# Mutating a nanobody against a thiamine-binding protein domain

The target is a thiamine-binding protein domain-containing protein from Actinomycetota.

Target sequence, possibly a single domain: MLNVEFTVEPFVEGSPGAHVTAAVAAVERCGLSVDFGPFGSSFSVTKEQLPEVIAELMRAAYGNGATYVSVDVGVA

Starting nanobody, numbered sequentially rather than by an antibody scheme: QLQLVESGGGLVQAGGSLRLSCTASGSTYKSGWFRQGPGKEREFVAYILWNGIHKYYADSVKGRFTISRDNAKNTLYLQMNSLKSEDTAVYYCAAESLDNILEAVWGKGTRVTVSS

The predicted pose of the binder on its target:
Amino acid sequence: MLNVEFTVEPFVEGSPGAHVTAAVAAVERCGLSVDFGPFGSSFSVTKEQLPEVIAELMRAAYGNGATYVSVDVGVA
Amino acid sequence: QLQLVESGGGLVQAGGSLRLSCTASGSTYKSGWFRQGPGKEREFVAYILWNGIHKYYADSVKGRFTISRDNAKNTLYLQMNSLKSEDTAVYYCAAESLDNILEAVWGKGTRVTVSS
């Protein structure tokens, strides 16, 4: 399993805009649960599924007004 | 594990400046400042990535506040200029441990009071 954190700008803790909610929804549509933290959102995923989830996340974020996305991935 | 200690809060006149510091007990990944004003929910102020290059500010402080970090000292800074009464809050440092970015820790806060 891989741990993923993603941060989507514009960033407002506790008051997510459409770009954030769309990115989270995209991850959830891939069958994954999203956790929230002070610097963004996180989920766990397999190596096999990771590329698809990242593609959907990026399409959703930038399709809905994101100006910057960072993604950090590490082994759990 | 990771511990954060804020300093530099105090009483300052409107239009004045303060510099906040947050010293970490170890290396950090993402780090930033949040604040909670009287009777308000905590709000984001700014964050900075580990390399010190990408920074992001809340609209309410953009142009007045500058976030920076000194990785050799494990210290995060917030330079606050042109302070307004609306900036009155407890300021909290938050940071991710470099060893586990999913575990963020918070400092206990430093109070900033801006008087007119």
């Amino acid at each position: 399993m891989l741990n993923v954190e993603f941060t989507v700008e514009p960033f407002v803790e506790g008051s997510p805009g459409a770009h954030v909610t769309a990115a989270v929804a995209a991850v959830e549509r891939c069958g994954l649960s999203v956790d929230f933290g002070p610097f963004g959102s996180s989920f766990s995923v397999t190596k096999e599924q990771l590329p698809e989830v990242i593609a959907e996340l990026m399409r959703a974020a930038y399709g809905n007004g994101a100006t910057y996305v960072s993604v950090d991935v590490g082994v759990a | 594990q990771l511990q954060l200690v804020e300093s530099g809060g105090g009483l300052v006149q409107a239009g004045g400046s303060l510099r906040l510091s947050c010293t970490a007990s170890g290396s950090t990944y993402k780090s930033g400042w949040f604040r909670q004003g009287p009777g308000k929910e905590r709000e984001f102020v700014a964050y900075i990535l580990w390399n010190g290059i990408h920074k992001y500010y809340a609209d309410s402080v953009k142009g007045r506040f500058t976030i920076s970090r000194d990785n050799a000292k494990n210290t995060l800074y917030l330079q606050m200029n042109s302070l307004k009464s609306e900036d009155t809050a407890v300021y909290y440092c938050a940071a991710e441990s470099l060893d586990n970015i999913l575990e963020a820790v918070w400092g206990k806060g430093t109070r900033v009071t801006v008087s007119s």

All structures and binding outcomes here are predictions, with no experimental measurements behind them.

1. The first variant combines H54M and A94W, and it ranks far lower than the starting design, which remains the template. In the template, binder His54 hydrogen-bonds to target Glu9 and rests against Tyr68, while binder Ala94 meets target Phe39. Methionine probably forfeits that hydrogen bond and tryptophan may crowd Phe39, but the variant has no reliable pose to confirm either idea.

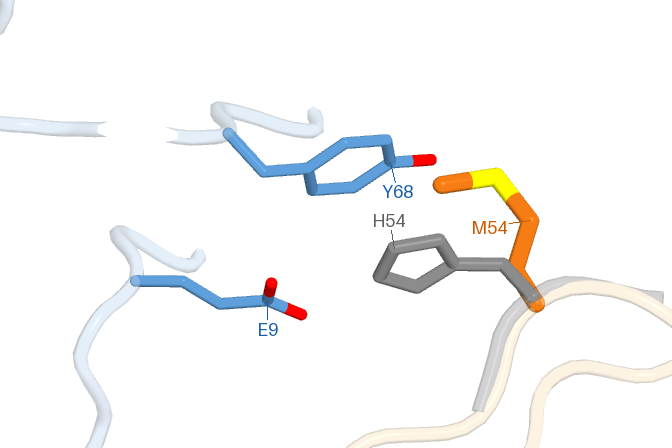
H54M overlaid on the template's pose, with the old side chain gray, the new one orange, and target Glu9 and Tyr68 blue. Throughout, dashed lines are the polar contacts of just the one model drawn; the text goes by what most predictions agree on, which may be fewer bonds.

2. With H54L alone, predicted binding is far weaker, and the model cannot place the nanobody with confidence. Leucine is about the size of histidine but has no side-chain donor for target Glu9. That suggests the position needs polar chemistry as well as bulk.

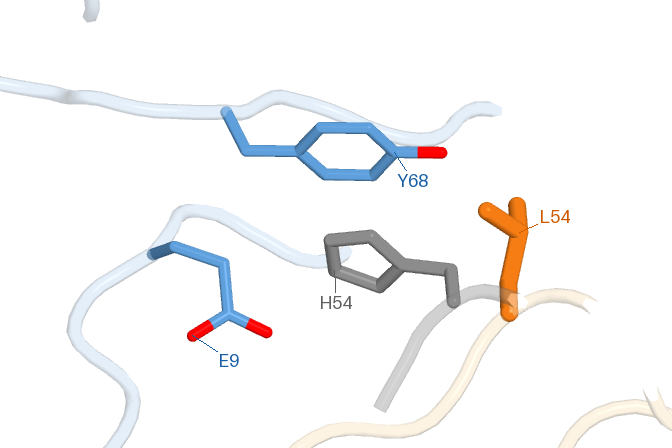
H54L beside target Glu9 and Tyr68.

3. H54W comes out behind in the prediction, though by less than leucine does. Tryptophan shares histidine's aromatic character and ring NH, which might partly suit target Tyr68 and Glu9. Its pose is too uncertain to tell whether either contact survives.

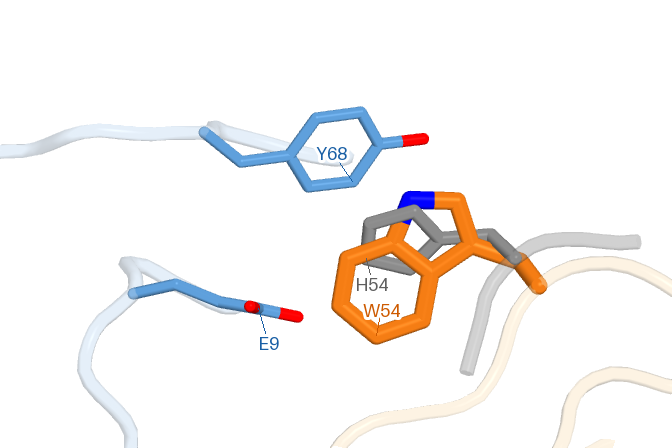
H54W with target Glu9 and Tyr68.

4. Y47N makes the nanobody far less likely to bind, by the model. Binder Tyr47 lies against target Thr7, Glu9, Phe11 and Phe39 and hydrogen-bonds to Glu9. No dependable pose emerges for asparagine, which is polar but probably too short to span this patch.

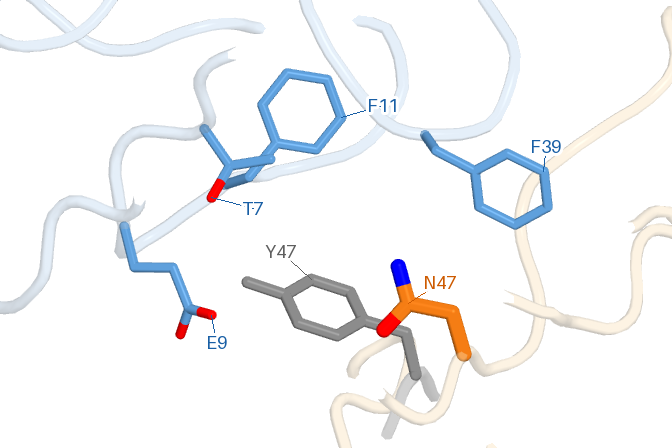
Y47N among target Thr7, Glu9, Phe11 and Phe39.

5. For G32V with A104F, the predicted effect is strongly negative. In the template, binder Gly32 grazes target Phe39 and binder Ala104 sits against target Pro38. Both mutations add bulk where room may be scarce, but the new pose is unresolved and this pair cannot separate their effects.

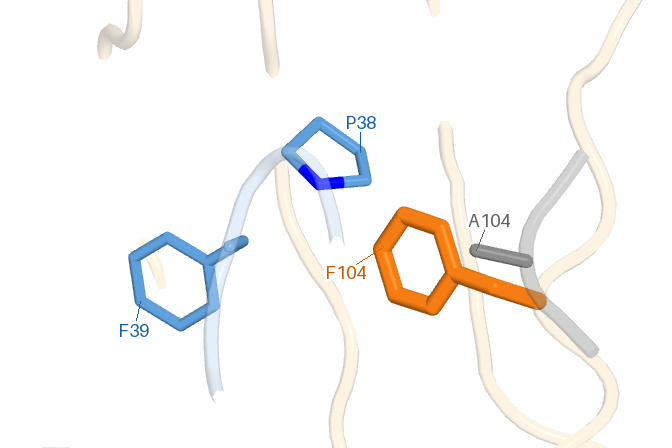
A104F near target Pro38 and Phe39.

6. Y56A ranks about level with the template and is not kept. Binder Tyr56 covers target Glu9, Pro10 and Phe11 and hydrogen-bonds to the Phe11 backbone, whereas alanine only brushes Glu9. Target Glu13 also loses its contact with binder Phe34 and its salt bridge to binder Arg42. The contacts do not explain why these losses cost so little.

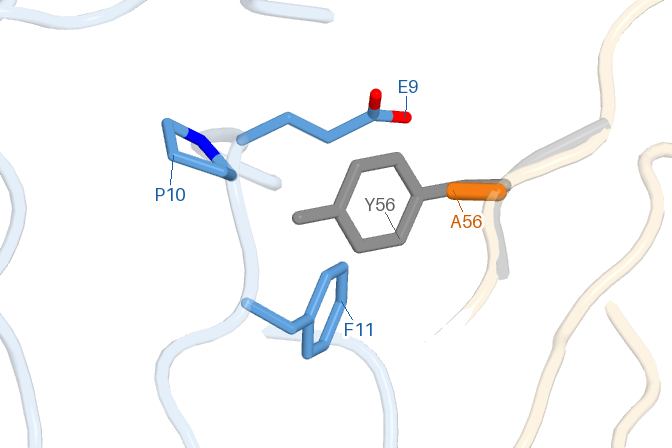
Y56A alongside target Glu9, Pro10 and Phe11.

7. Together, L49F and I101V leave predicted binding essentially unchanged, so the template stays. Binder Phe49 settles against target Tyr68 and Ser70, where leucine hardly reaches Tyr68. Meanwhile, binder Val101 gives up isoleucine's contact with target Asp72 and just skims Glu5. A gain and a loss may cancel, or neither may matter much.

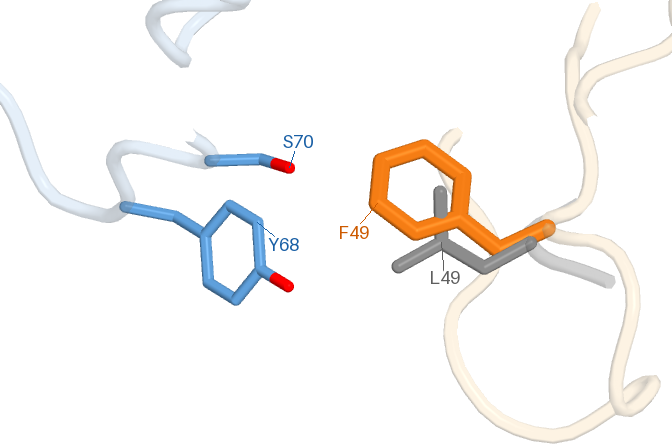
L49F next to target Tyr68 and Ser70.

8. The variant carrying H54T and E96V ranks far lower and has no trustworthy pose. Valine removes the charge of binder Glu96, which lies on target Phe39 close to the likewise negative Glu5. Threonine is probably too short to replace histidine's bond to target Glu9. The earlier His54 results make H54T the likelier cause, though neither mutation is tested alone.

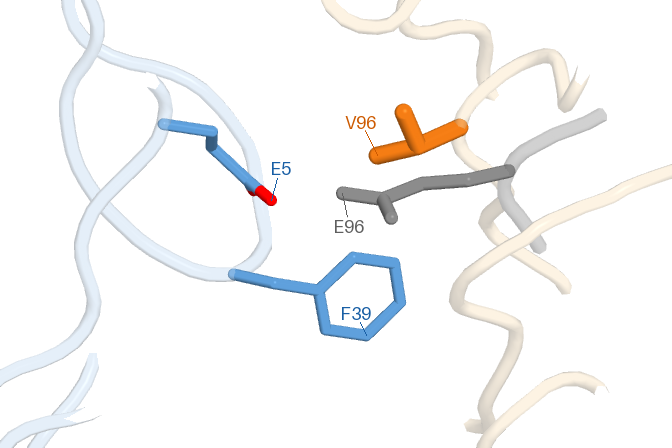
E96V with target Glu5 and Phe39.

9. Y29N with L49D comes out ahead in the prediction, and both enter the template. Binder Asn29 keeps tyrosine's hydrogen bond to target Asp72 without the ring's packing, while binder Asp49 makes no lasting target contact. Nearby, binder Ile101 gains target Val73, and binder Glu96 now presses on target Glu5 and nears Asp72. These mixed changes do not clearly explain the gain, and neither mutation can be credited alone.

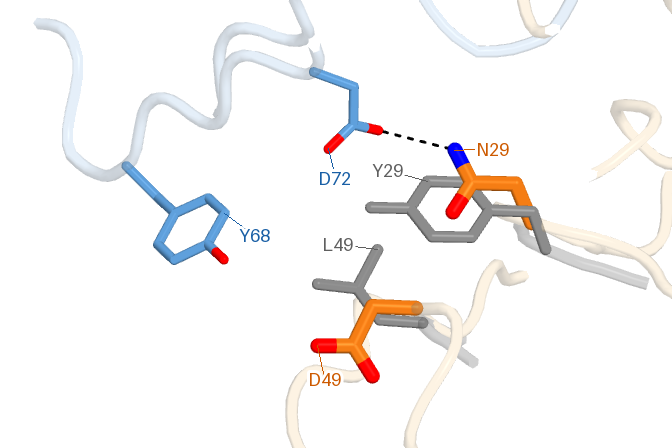
Y29N and L49D with target Tyr68 and Asp72.

10. With E96M, predicted binding is stronger, and this variant becomes the template. Binder Glu96 holds a negative charge near two target acids, Glu5 and Asp72. Methionine is neutral, retains the contact with target Phe39 and adds Pro38. The benefit plausibly comes from less repulsion together with better hydrophobic packing.

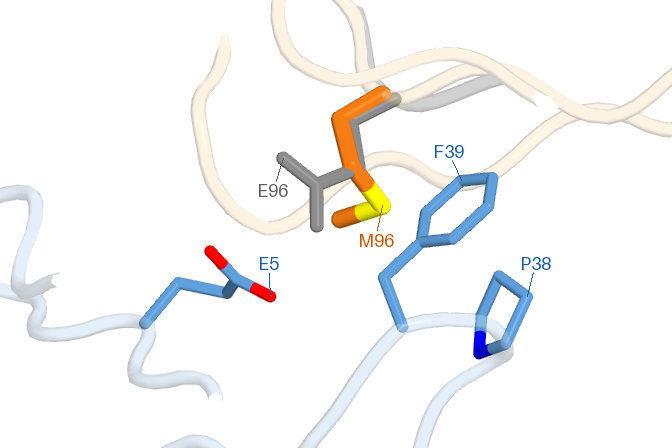
E96M among target Glu5, Pro38 and Phe39.

11. G32V, now on its own, falls far behind in the prediction, leaving no convincing pose. Binder Gly32 makes only glancing contact with target Phe39, yet a branched side chain here may collide with that ring or distort the nanobody. A position with little contact can still be tightly constrained.

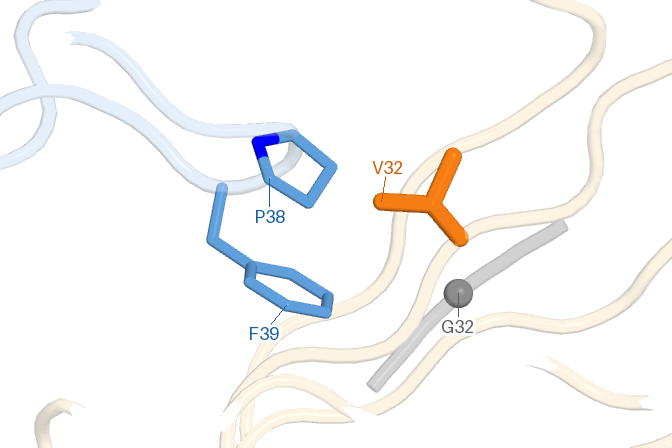
G32V near target Pro38 and Phe39.

12. The predicted effect of H54V is strongly negative. Valine loses histidine's hydrogen bond to target Glu9 and its packing against Tyr68. Binder Tyr47 also lets go of Glu9, and binder Tyr56 switches its hydrogen bond from the target's Phe11 backbone to Glu9. His54 therefore appears to help organize its neighbors around this glutamate.

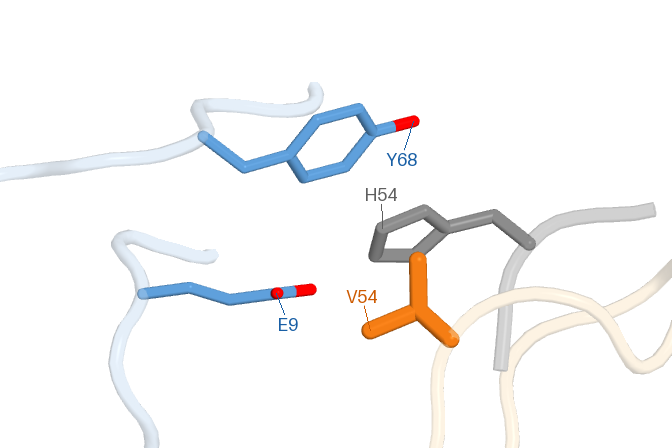
H54V beside target Glu9 and Tyr68.

13. N29R ranks about the same as the template, which keeps Asn29. Arginine replaces the hydrogen bond to target Asp72 with salt bridges to both Glu5 and Asp72. The charges match well, but the cost of ordering a long side chain and stripping away its water may offset the attraction.

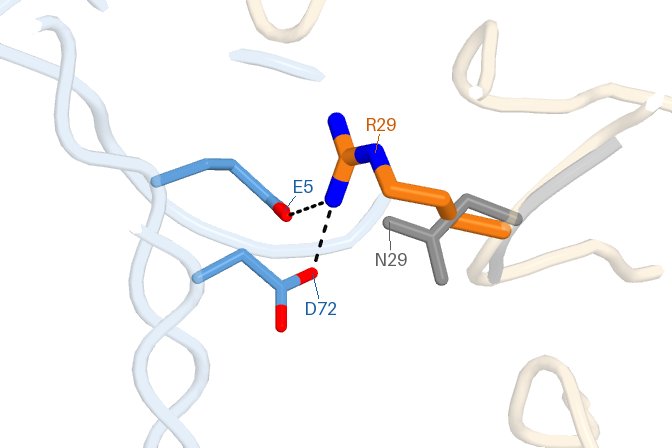
N29R with target Glu5 and Asp72.

14. Predicted binding is weaker with Y47V. Valine still touches target Phe39 but loses tyrosine's contacts with Thr7, Glu9 and Phe11, including the hydrogen bond. Since a small polar residue and a small hydrophobic one both fall short, the position seems to need tyrosine's reach, perhaps with its hydroxyl too.

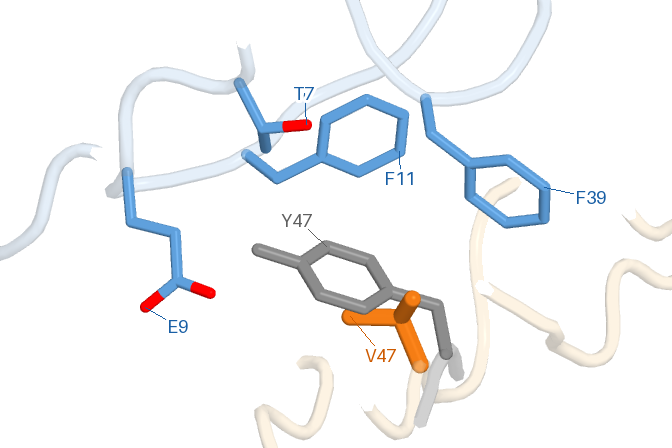
Y47V among target Thr7, Glu9, Phe11 and Phe39.

15. The H54I variant is far less likely to bind, by the model. Isoleucine preserves packing against target Tyr68 but cannot hydrogen-bond to Glu9, and binder Tyr47 and Tyr56 lose their original hydrogen bonds just as they do with Val54. Contact with Tyr68 is apparently not enough.

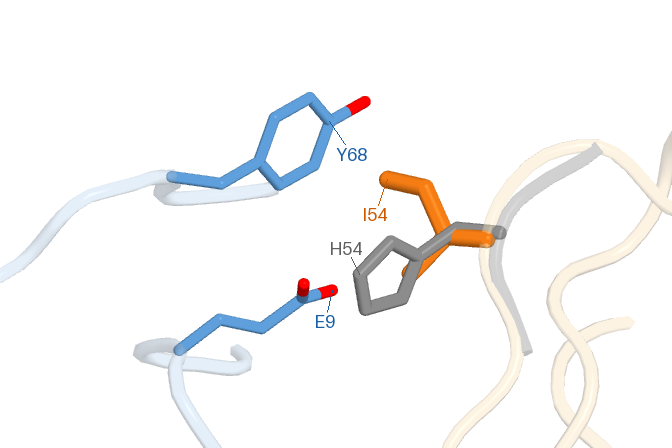
H54I, with the template overlaid on the variant's pose, beside target Glu9 and Tyr68.

16. L102V ranks higher and is carried forward. Binder Leu102 touches target Asn3, and valine keeps that contact while adding Ser42. Its shorter, beta-branched side chain may sit more neatly against these strand residues.

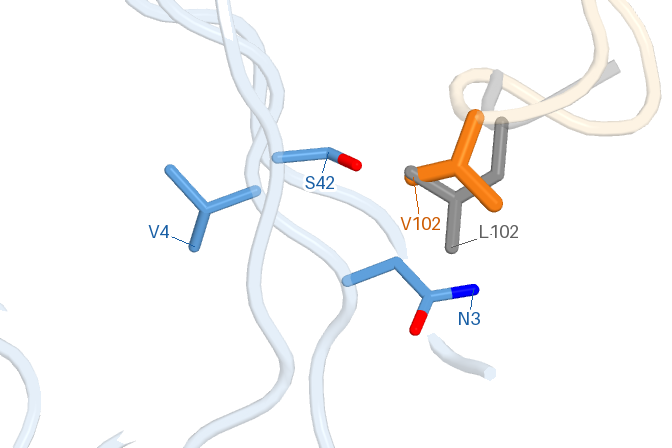
L102V near target Asn3, Val4 and Ser42.

The best design overall carries Y29N, L49D, E96M and L102V. It ranks far higher than the starting nanobody, and its interface is predicted with confidence.

Final sequence: QLQLVESGGGLVQAGGSLRLSCTASGSTNKSGWFRQGPGKEREFVAYIDWNGIHKYYADSVKGRFTISRDNAKNTLYLQMNSLKSEDTAVYYCAAMSLDNIVEAVWGKGTRVTVSS

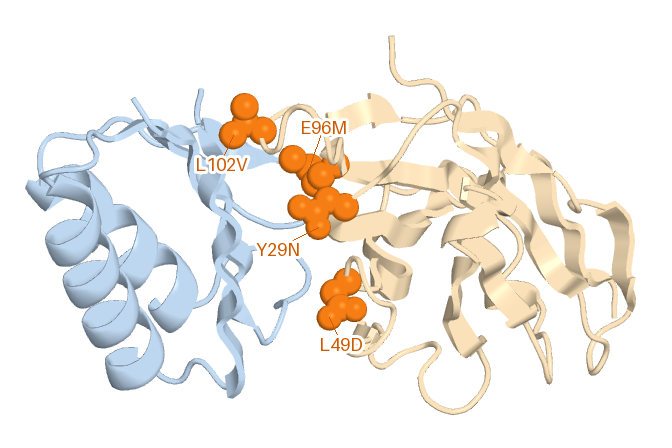
The final complex, with the target pale blue, the binder pale orange, and side chains that differ from the start as orange spheres.

So what does this target want from a binder? The predictions favor histidine at binder position 54 and tyrosine at 47, rings that both hydrogen-bond to target Glu9 while resting on nearby aromatic residues. Every replacement tried at either position ranks lower. Binder Lys30 adds a salt bridge to target Glu5 and hydrogen bonds to Thr7 and Ser70, though no variant tests its importance.

Around target Pro38 and Phe39, the predictions favor an uncharged, largely hydrophobic binder surface, with methionine at 96 joining Phe34, Ala94, Ala104 and Trp106, and glycine left at 32. They also prefer a compact valine at 102, and Asn29 with Asp49 as a pair. Binder position 56 tolerates alanine, and extra salt bridges from position 29 bring no clear predicted gain.

By the model, the things to avoid are losing the hydrogen bonds from binder His54 and Tyr47, adding bulk at binder position 32, and keeping an acid at 96 near target Glu5 and Asp72. Large rings at binder positions 94 and 104 remain an open question, since each appears only alongside a mutation at a sensitive position.